# Designing a nanobody against a DUF2188 protein

The target was a DUF2188 domain-containing protein from *Phenylobacterium*.

Target sequence: MSDSLPTSERSARYQLAFLTDEWEWEADLVAPGPDQARAAARQALLDLVRKEKPALACVTLLEGAVKVGVWDWVQEQAVWTPL

Starting nanobody, numbered sequentially rather than by an antibody scheme: EVQLVESGGGLVQPGRSLTLSCAASGFAVEDSYNGWYRQAPGKQRELVAAISPRQIIYADSVKGRFTISRDNAKNSIYLQMNSLRPEDTALYYCAAYVPLLTKRYWGQGTQVTVSS

The two are predicted to dock like this:
């Protein structure tokens, strides 16, 4: 269940699925639309990599049951694959 | 039901080779993040090699000696282990992360023992 939205009503609801070589977990993401959600997913990947420095990392952006795309950490760059 | 079944482990002399196999069912290996991990007695489980749609990664200790590969038609992942050393002795696990299920799955492991 999403926490309270910002002042904007009807913000789209997304989820982030995190994967590293050691663990995986999910988090809810509230964003006004797909461009903002993709940018937030990218930032989440960058934060994960900086904090944990994993050998393997990706963040999948979902909207409901739909997989929107994946940010992969490849050769020290975030690379987006739309789905 | 997702399943991973490892095979190919055994006892070998140093300098020899082994091929580990991981047969997967319940998902397509080409769409997942697959890896081989190992755990020696008294040590933490560590990533040995990983293969994903975009990249292949090796632990520094095995670069140049081990090769991970994927056969999509057989839905299987392989680890070719050359120039084996006593330090490679461990229980080797196949693992898969299936993005749509947001979960990692593990096989039961196959033992590799490198000894004279």

All structures and outcomes here are computed predictions, untested by experiment.

## The tyrosines and arginines of the binding loops

The first design combined Y33I and Y97F. In the nanobody's CDR1, Tyr33 lay against the target's Leu19, Leu56 and Cys58 and hydrogen-bonded to its Asp72, while Tyr97 in CDR3 also touched target Leu19. The design ranked far lower than the start and could not be placed reliably on the target. Losing both hydroxyls and one ring may have disturbed polar bonding and packing together.

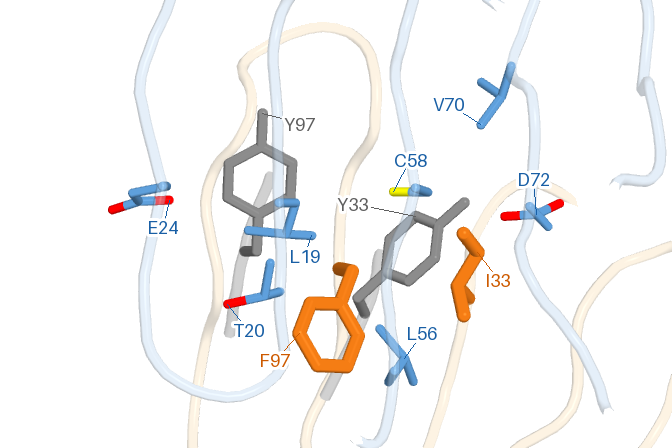
Y33I and Y97F near target Leu19, Leu56 and Asp72, with old side chains gray, new ones orange and target residues blue. Here and below, any dashes link polar atoms that lie close in one sampled model; a bond that most other predictions lack is treated as absent in the text.

Next came R54I, Y97I and R104K. Besides Tyr97, these replaced CDR2's Arg54, salt-bridged to target Asp72, and CDR3's Arg104, which paired with target Glu24 and hydrogen-bonded to the target backbone at Thr20, Asp21 and Trp23. The ranking fell sharply, and no trustworthy complex emerged. One possible cost was that lysine keeps arginine's charge but lacks its broad fan of hydrogen-bond donors.

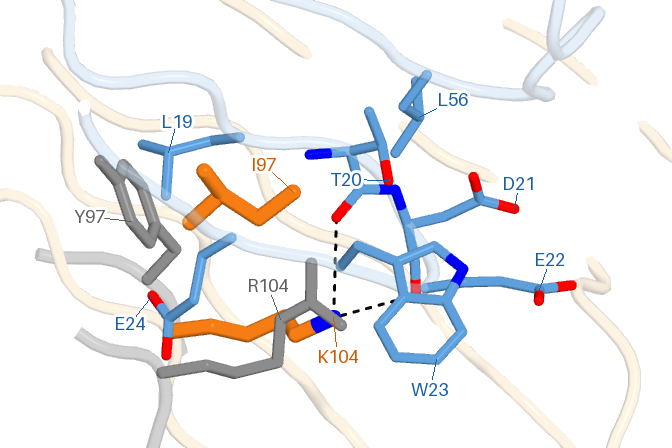
R104K and Y97I beside the target stretch from Leu19 to Glu24.

Y33N, Y97R and P99N changed both tyrosines over target Leu19, plus a proline that grazed target Thr60 and Lys67. This ranked much lower, with an uncertain binding mode. Polar and charged groups were probably poor partners for a leucine-rich surface.

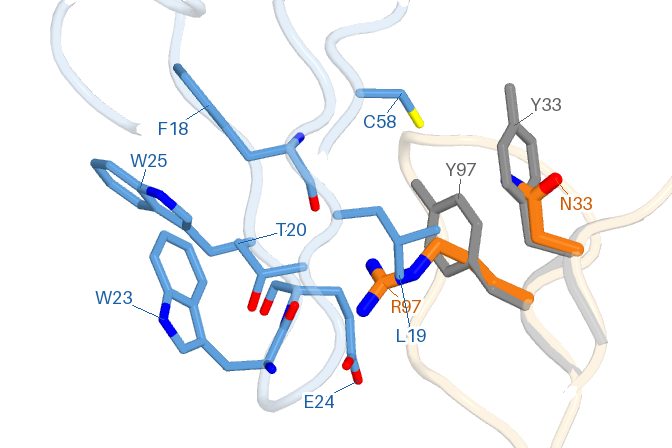
Y33N and Y97R, overlaid on the earlier pose, near target Leu19, Glu24 and Cys58.

R54D and L100V altered the arginine paired with target Asp72 and a leucine resting on target Lys67. The result ranked far below the start and had no dependable placement. Repulsion between the new aspartate and target Asp72 was a plausible contributor.

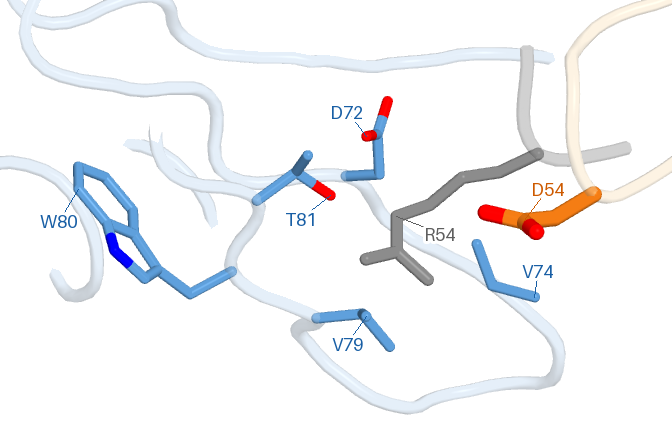
R54D beside target Asp72, Val74, Val79 and Thr81.

Another design joined Y33F, I57L and R104K. The binder's Tyr33 and Ile57 both touched target Leu56, while its Arg104 held the turn around target Asp21. It ranked far lower, and its orientation was unresolved. All three swaps were conservative, suggesting that a detail such as the hydroxyl, the branching or the guanidinium group mattered.

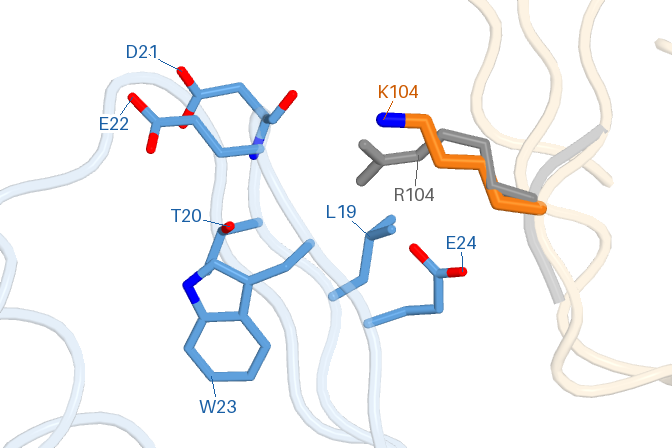
R104K, overlaid on the earlier pose, near target Thr20, Asp21, Trp23 and Glu24.

## CDR3 and the face of the target's strands

E30D, P99F and R104S came together. The binder's Glu30 had no lasting contact, Pro99 only skimmed the surface, and Arg104 bonded to the target's turn and its Glu24. This ranked higher and became the working design, with all three mutations carried forward.

The new Phe99 reached target Val70 and Leu83, while Ser104 hydrogen-bonded to target Glu24. Nearby, binder Leu100 gained contact with target Leu83, and Thr102 with target Thr60. The added hydrophobic contact may have outweighed the arginine's lost bonds, though no mutation was tested alone.

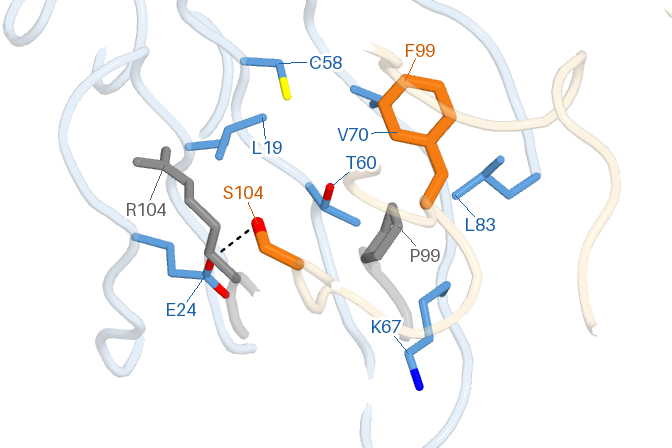
R104S and P99F with target Glu24, Val70 and Leu83.

On that background, Q55S and Y97S replaced the tyrosine on target Leu19 and a glutamine that touched target Val74 and bonded to the backbone of target Trp73. The pair ranked far lower, leaving no credible model of the complex. Serine was probably too short to preserve one or both sets of contacts.

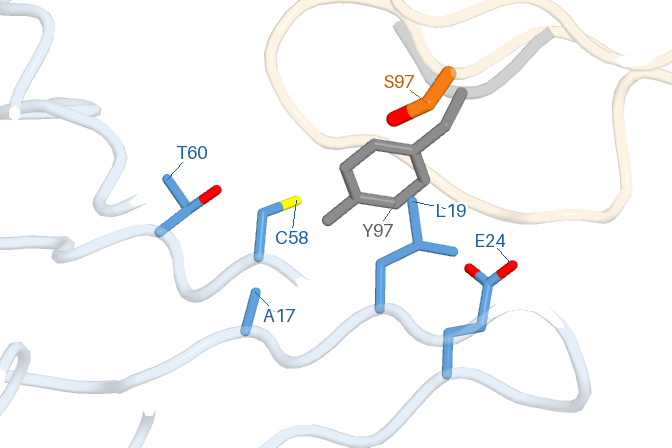
Y97S, overlaid on the earlier pose, near target Ala17, Leu19 and Glu24.

Y33N, Q55W and L100W spanned all three loops. Binder Tyr33 had bonded to target Asp72, Gln55 to target Trp73, and Leu100, through its backbone, to target Lys67. The ranking dropped steeply, and the new contacts could not be read with confidence. Lost aromatic packing or crowding by the tryptophans could have been responsible.

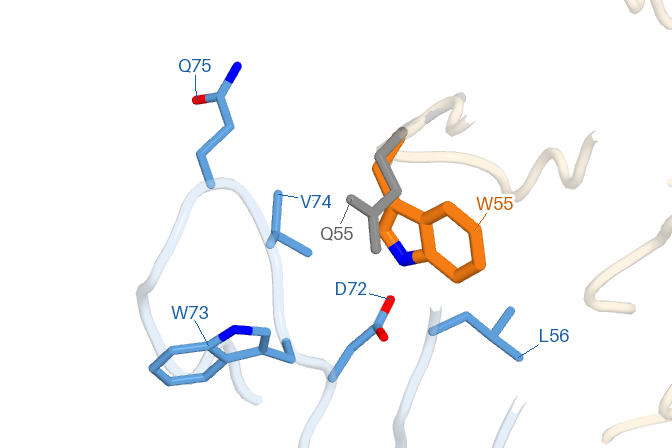
Q55W, overlaid on the earlier pose, near target Asp72, Trp73 and Val74.

Y33I and S104Y exchanged the binder's hydrogen-bond partners for target Asp72 and Glu24, respectively. This design ranked much lower and found no clear position on the target. Isoleucine cannot supply tyrosine's hydrogen bond, although the added ring at binder position 104 may also have hurt.

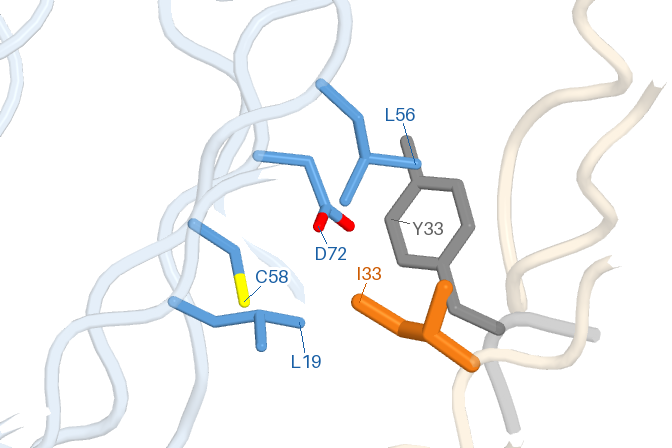
Y33I among target Leu19, Leu56, Cys58 and Asp72.

## CDR2 and the target's paired valines

R54W, L100E and L101D followed. In the working design, Arg54 lay across target Val74, Val79 and Thr81, Leu100 touched target Lys67 and Leu83, and Leu101 brushed that lysine. The design ranked lower.

Trp54 met target Val70, Asp72 and Thr81, keeping a hydrogen bond to the threonine. Glu100 retained only the backbone bond to target Lys67, Asp101 made no stable contact, and Phe99 lost target Leu83. The acids apparently cost packing without earning a salt bridge.

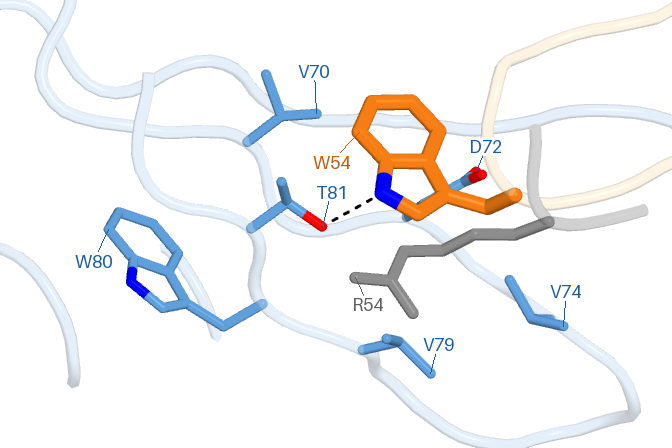
R54W with target Val70, Asp72 and Thr81.

Y33R and R54L replaced the tyrosine over target Leu19 and Leu56 and the arginine over target Val74 and Val79. The combination ranked far below the working design, with no reliable arrangement of the chains. Putting a charge against the leucines was one likely penalty.

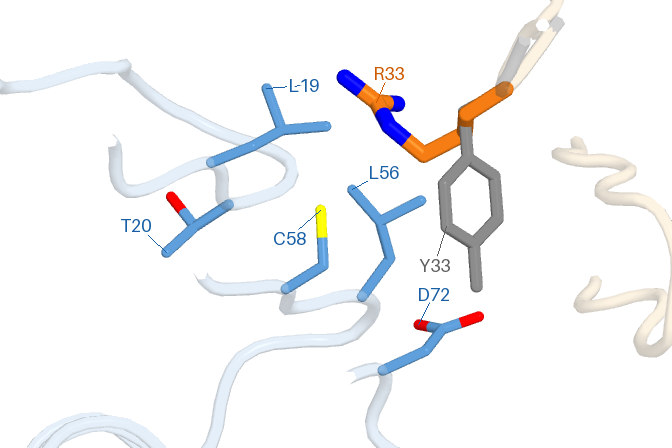
Y33R, overlaid on the earlier pose, near target Leu19, Leu56 and Asp72.

R54N and L101D changed that same arginine and the leucine at the edge of target Lys67. A much lower ranking followed. Asn54 hydrogen-bonded to target Asp72 and Thr81 but left the valines, and Asp101 only grazed the lysine. Binder Ser52 gained a bond to target Asp72, but framework Tyr37 lost its bond to target Asp21 and Leu100 slipped off target Leu83. The extra polar bonds seemingly could not repay these losses.

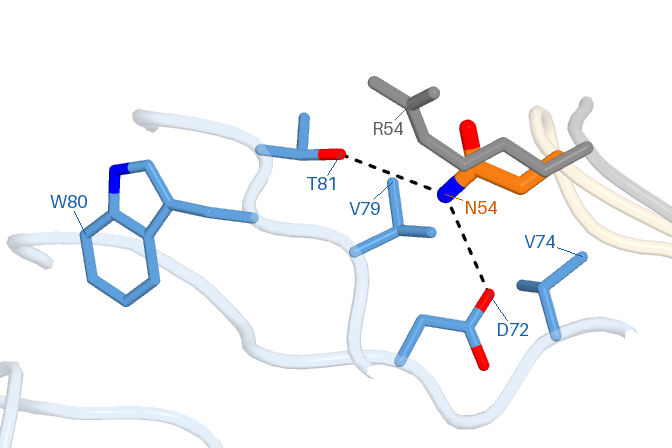
R54N beside target Asp72, Val74, Val79 and Thr81.

R54Y and F99P swapped the arginine on the paired valines and the phenylalanine on target Val70 and Leu83. The design ranked far lower, and its binding geometry was unclear. That was consistent with a useful role for Phe99, though the new tyrosine could have shared the blame.

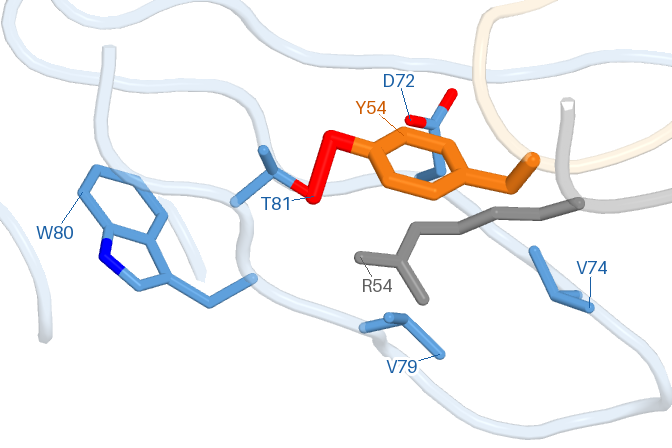
R54Y near target Val74, Val79 and Thr81.

Q55H and L101I altered the glutamine bonded to the backbone of target Trp73 and the leucine near target Lys67. This pairing ranked much lower. His55 touched target Asp72 and Val74 without making the backbone bond, Ile101 had no persistent contact, and Tyr37 again lost its bond to target Asp21. The missing hydrogen bonds may explain the drop.

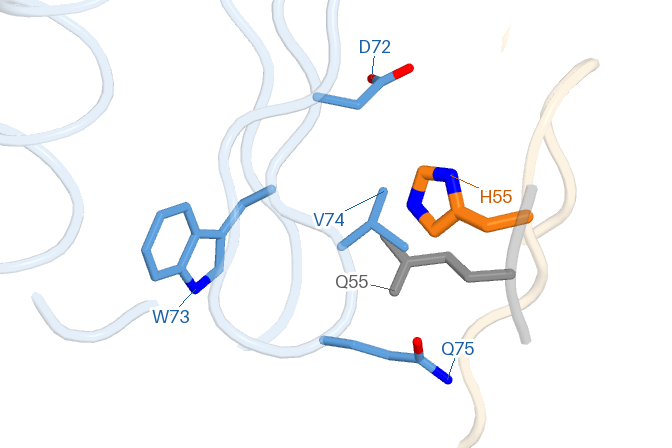
Q55H beside target Asp72, Trp73 and Val74.

P53R and R54L changed neighbors in CDR2: a proline with no regular target contact, and the arginine that covered the valines and bonded to target Thr81. The pair ranked higher, and both mutations joined the working design.

Leu54 stayed against target Val74 and Val79 without the hydrogen bond, while Arg53 found no firm partner. Leucine plausibly suited this greasy patch, and removing proline may have relaxed the loop, but the contacts alone did not explain the gain. R54L had fared very differently alongside Y33R, so its companion mattered.

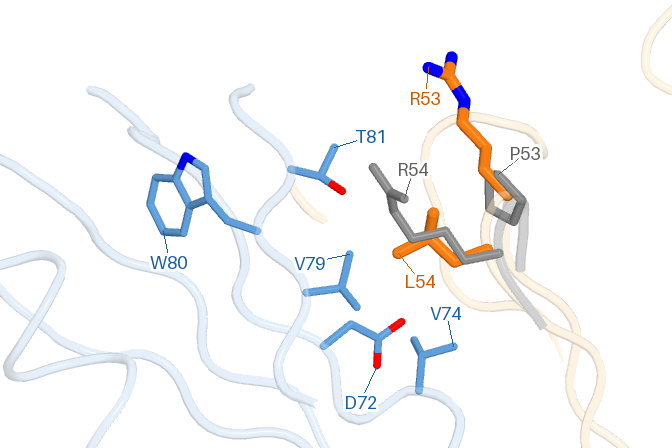
R54L and P53R near target Val74, Val79 and Thr81.

## The target's turn around Asp21

V98P and S104R replaced a CDR3 valine without lasting target contacts and the serine bonded to target Glu24. This design ranked higher, and both changes were kept in the working design.

The restored Arg104 again bonded to the target backbone at Thr20, Asp21 and Trp23, and the main-chain bond to target Glu24 remained. Pro98 made no consistent contact, and Thr102 lost touch with target Leu62. Arginine's donors probably suited the turn's carbonyls, while proline may have stiffened CDR3, but their shares could not be separated.

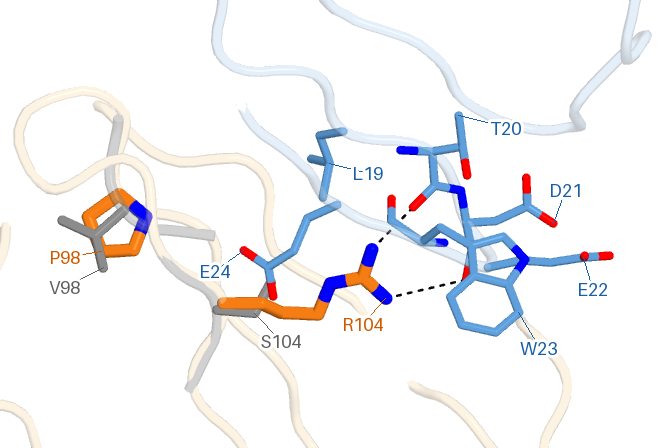
S104R and V98P with target Thr20, Asp21, Trp23 and Glu24.

Y33E and R104N then changed the tyrosine bonded to target Asp72 and the arginine on the turn. The ranking was far lower, with no convincing placement. Glutamate may have repelled the aspartate, and asparagine probably lacked the reach to span the turn.

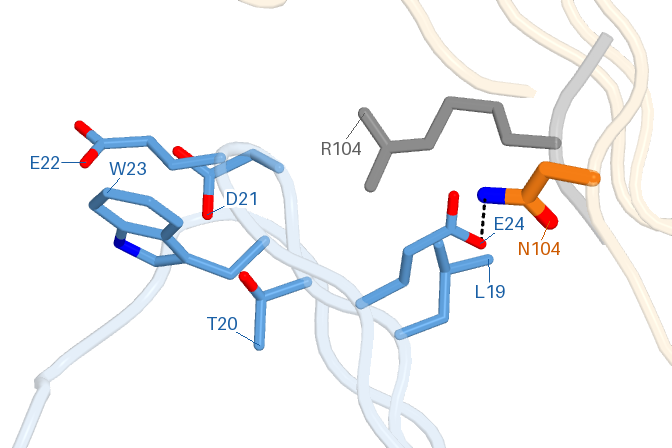
R104N beside target Thr20, Asp21 and Trp23.

## Around target Leu19 and Leu56

R53Y and Y97F replaced an arginine in faint contact with target Thr81 and the tyrosine on target Leu19. The result ranked far below the working design.

Tyr53 settled against target Thr81, Phe97 touched target Ala17, Leu19 and Glu24, and binder Asp31 gained a salt bridge to target Lys67. However, CDR3 lost Phe99's contact with target Val70, Leu100's backbone bond to target Lys67 and Thr102's contact with target Thr60. The new contacts may have come at the expense of that loop's fit.

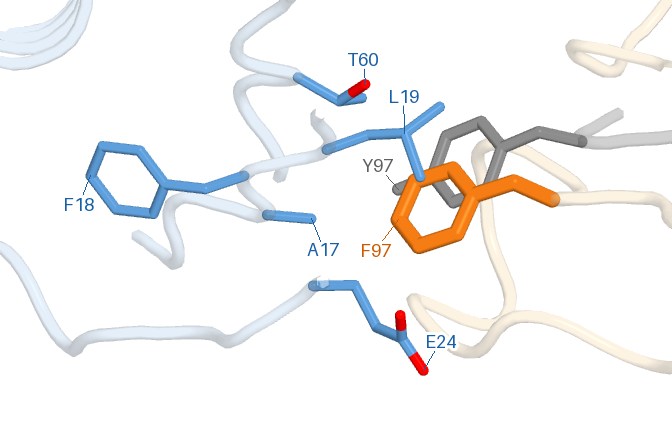
Y97F among target Ala17, Leu19 and Glu24.

Q55Y and F99E changed the glutamine bonded to target Trp73 and the ring covering target Val70 and Leu83. This ranked far lower too. Tyr55 touched target Leu56 and Val74 and bonded to target Asp72 instead of the backbone, while Glu99 only brushed target Lys67 and Leu83. Binder Arg104 gained a salt bridge to target Glu24, but Tyr33 lost target Leu56 and Leu54 lost target Val79. Trading hydrophobic contacts for polar ones again appeared costly.

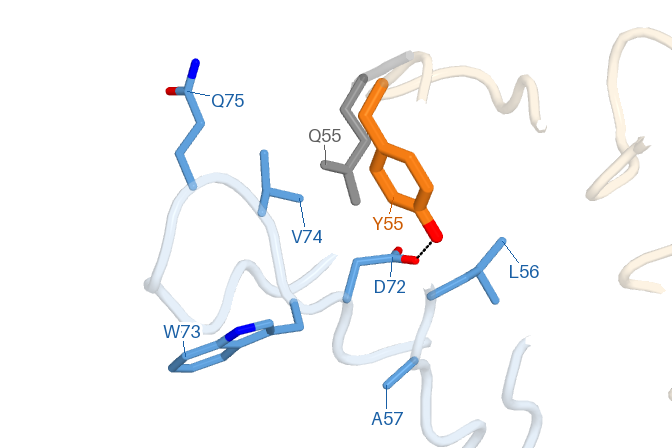
Q55Y near target Leu56, Asp72, Trp73 and Val74.

## What this target wants from a binder

The best design carried E30D, P53R, R54L, V98P and P99F, with Arg104 restored. It ranked far higher than the start, and its interface was predicted with confidence.

Final sequence: EVQLVESGGGLVQPGRSLTLSCAASGFAVDDSYNGWYRQAPGKQRELVAAISRLQIIYADSVKGRFTISRDNAKNSIYLQMNSLRPEDTALYYCAAYPFLLTKRYWGQGTQVTVSS

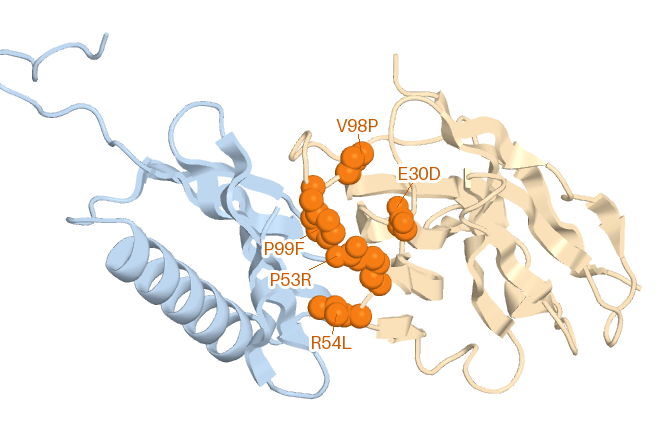
The final complex, with the target pale blue, the binder pale orange and side chains that differ from the start as orange spheres.

The predictions favored hydrophobic cover over the target's strands, combined with hydrogen bonds to its backbone. Binder Tyr33 and Tyr97 covered target Leu19, with Tyr33 also bonding to target Asp72. Every design that changed either tyrosine ranked far lower, even with phenylalanine, though always alongside other mutations. Around them, the favored side chains were nonpolar: Leu54 on target Val74 and Val79, Ile57 on target Leu56, and Phe99 on target Val70 and Leu83.

For the target's backbone, the preferred partners were Gln55 at target Trp73, Tyr37 at target Asp21, and Arg104 across the turn, although serine was tolerated at that last position.

The predictions argued against shrinking or charging the tyrosines, replacing Gln55, and putting acids near target Asp72 or along binder positions 99 to 101. They did not favor extra polar bonds that came at the price of existing packing.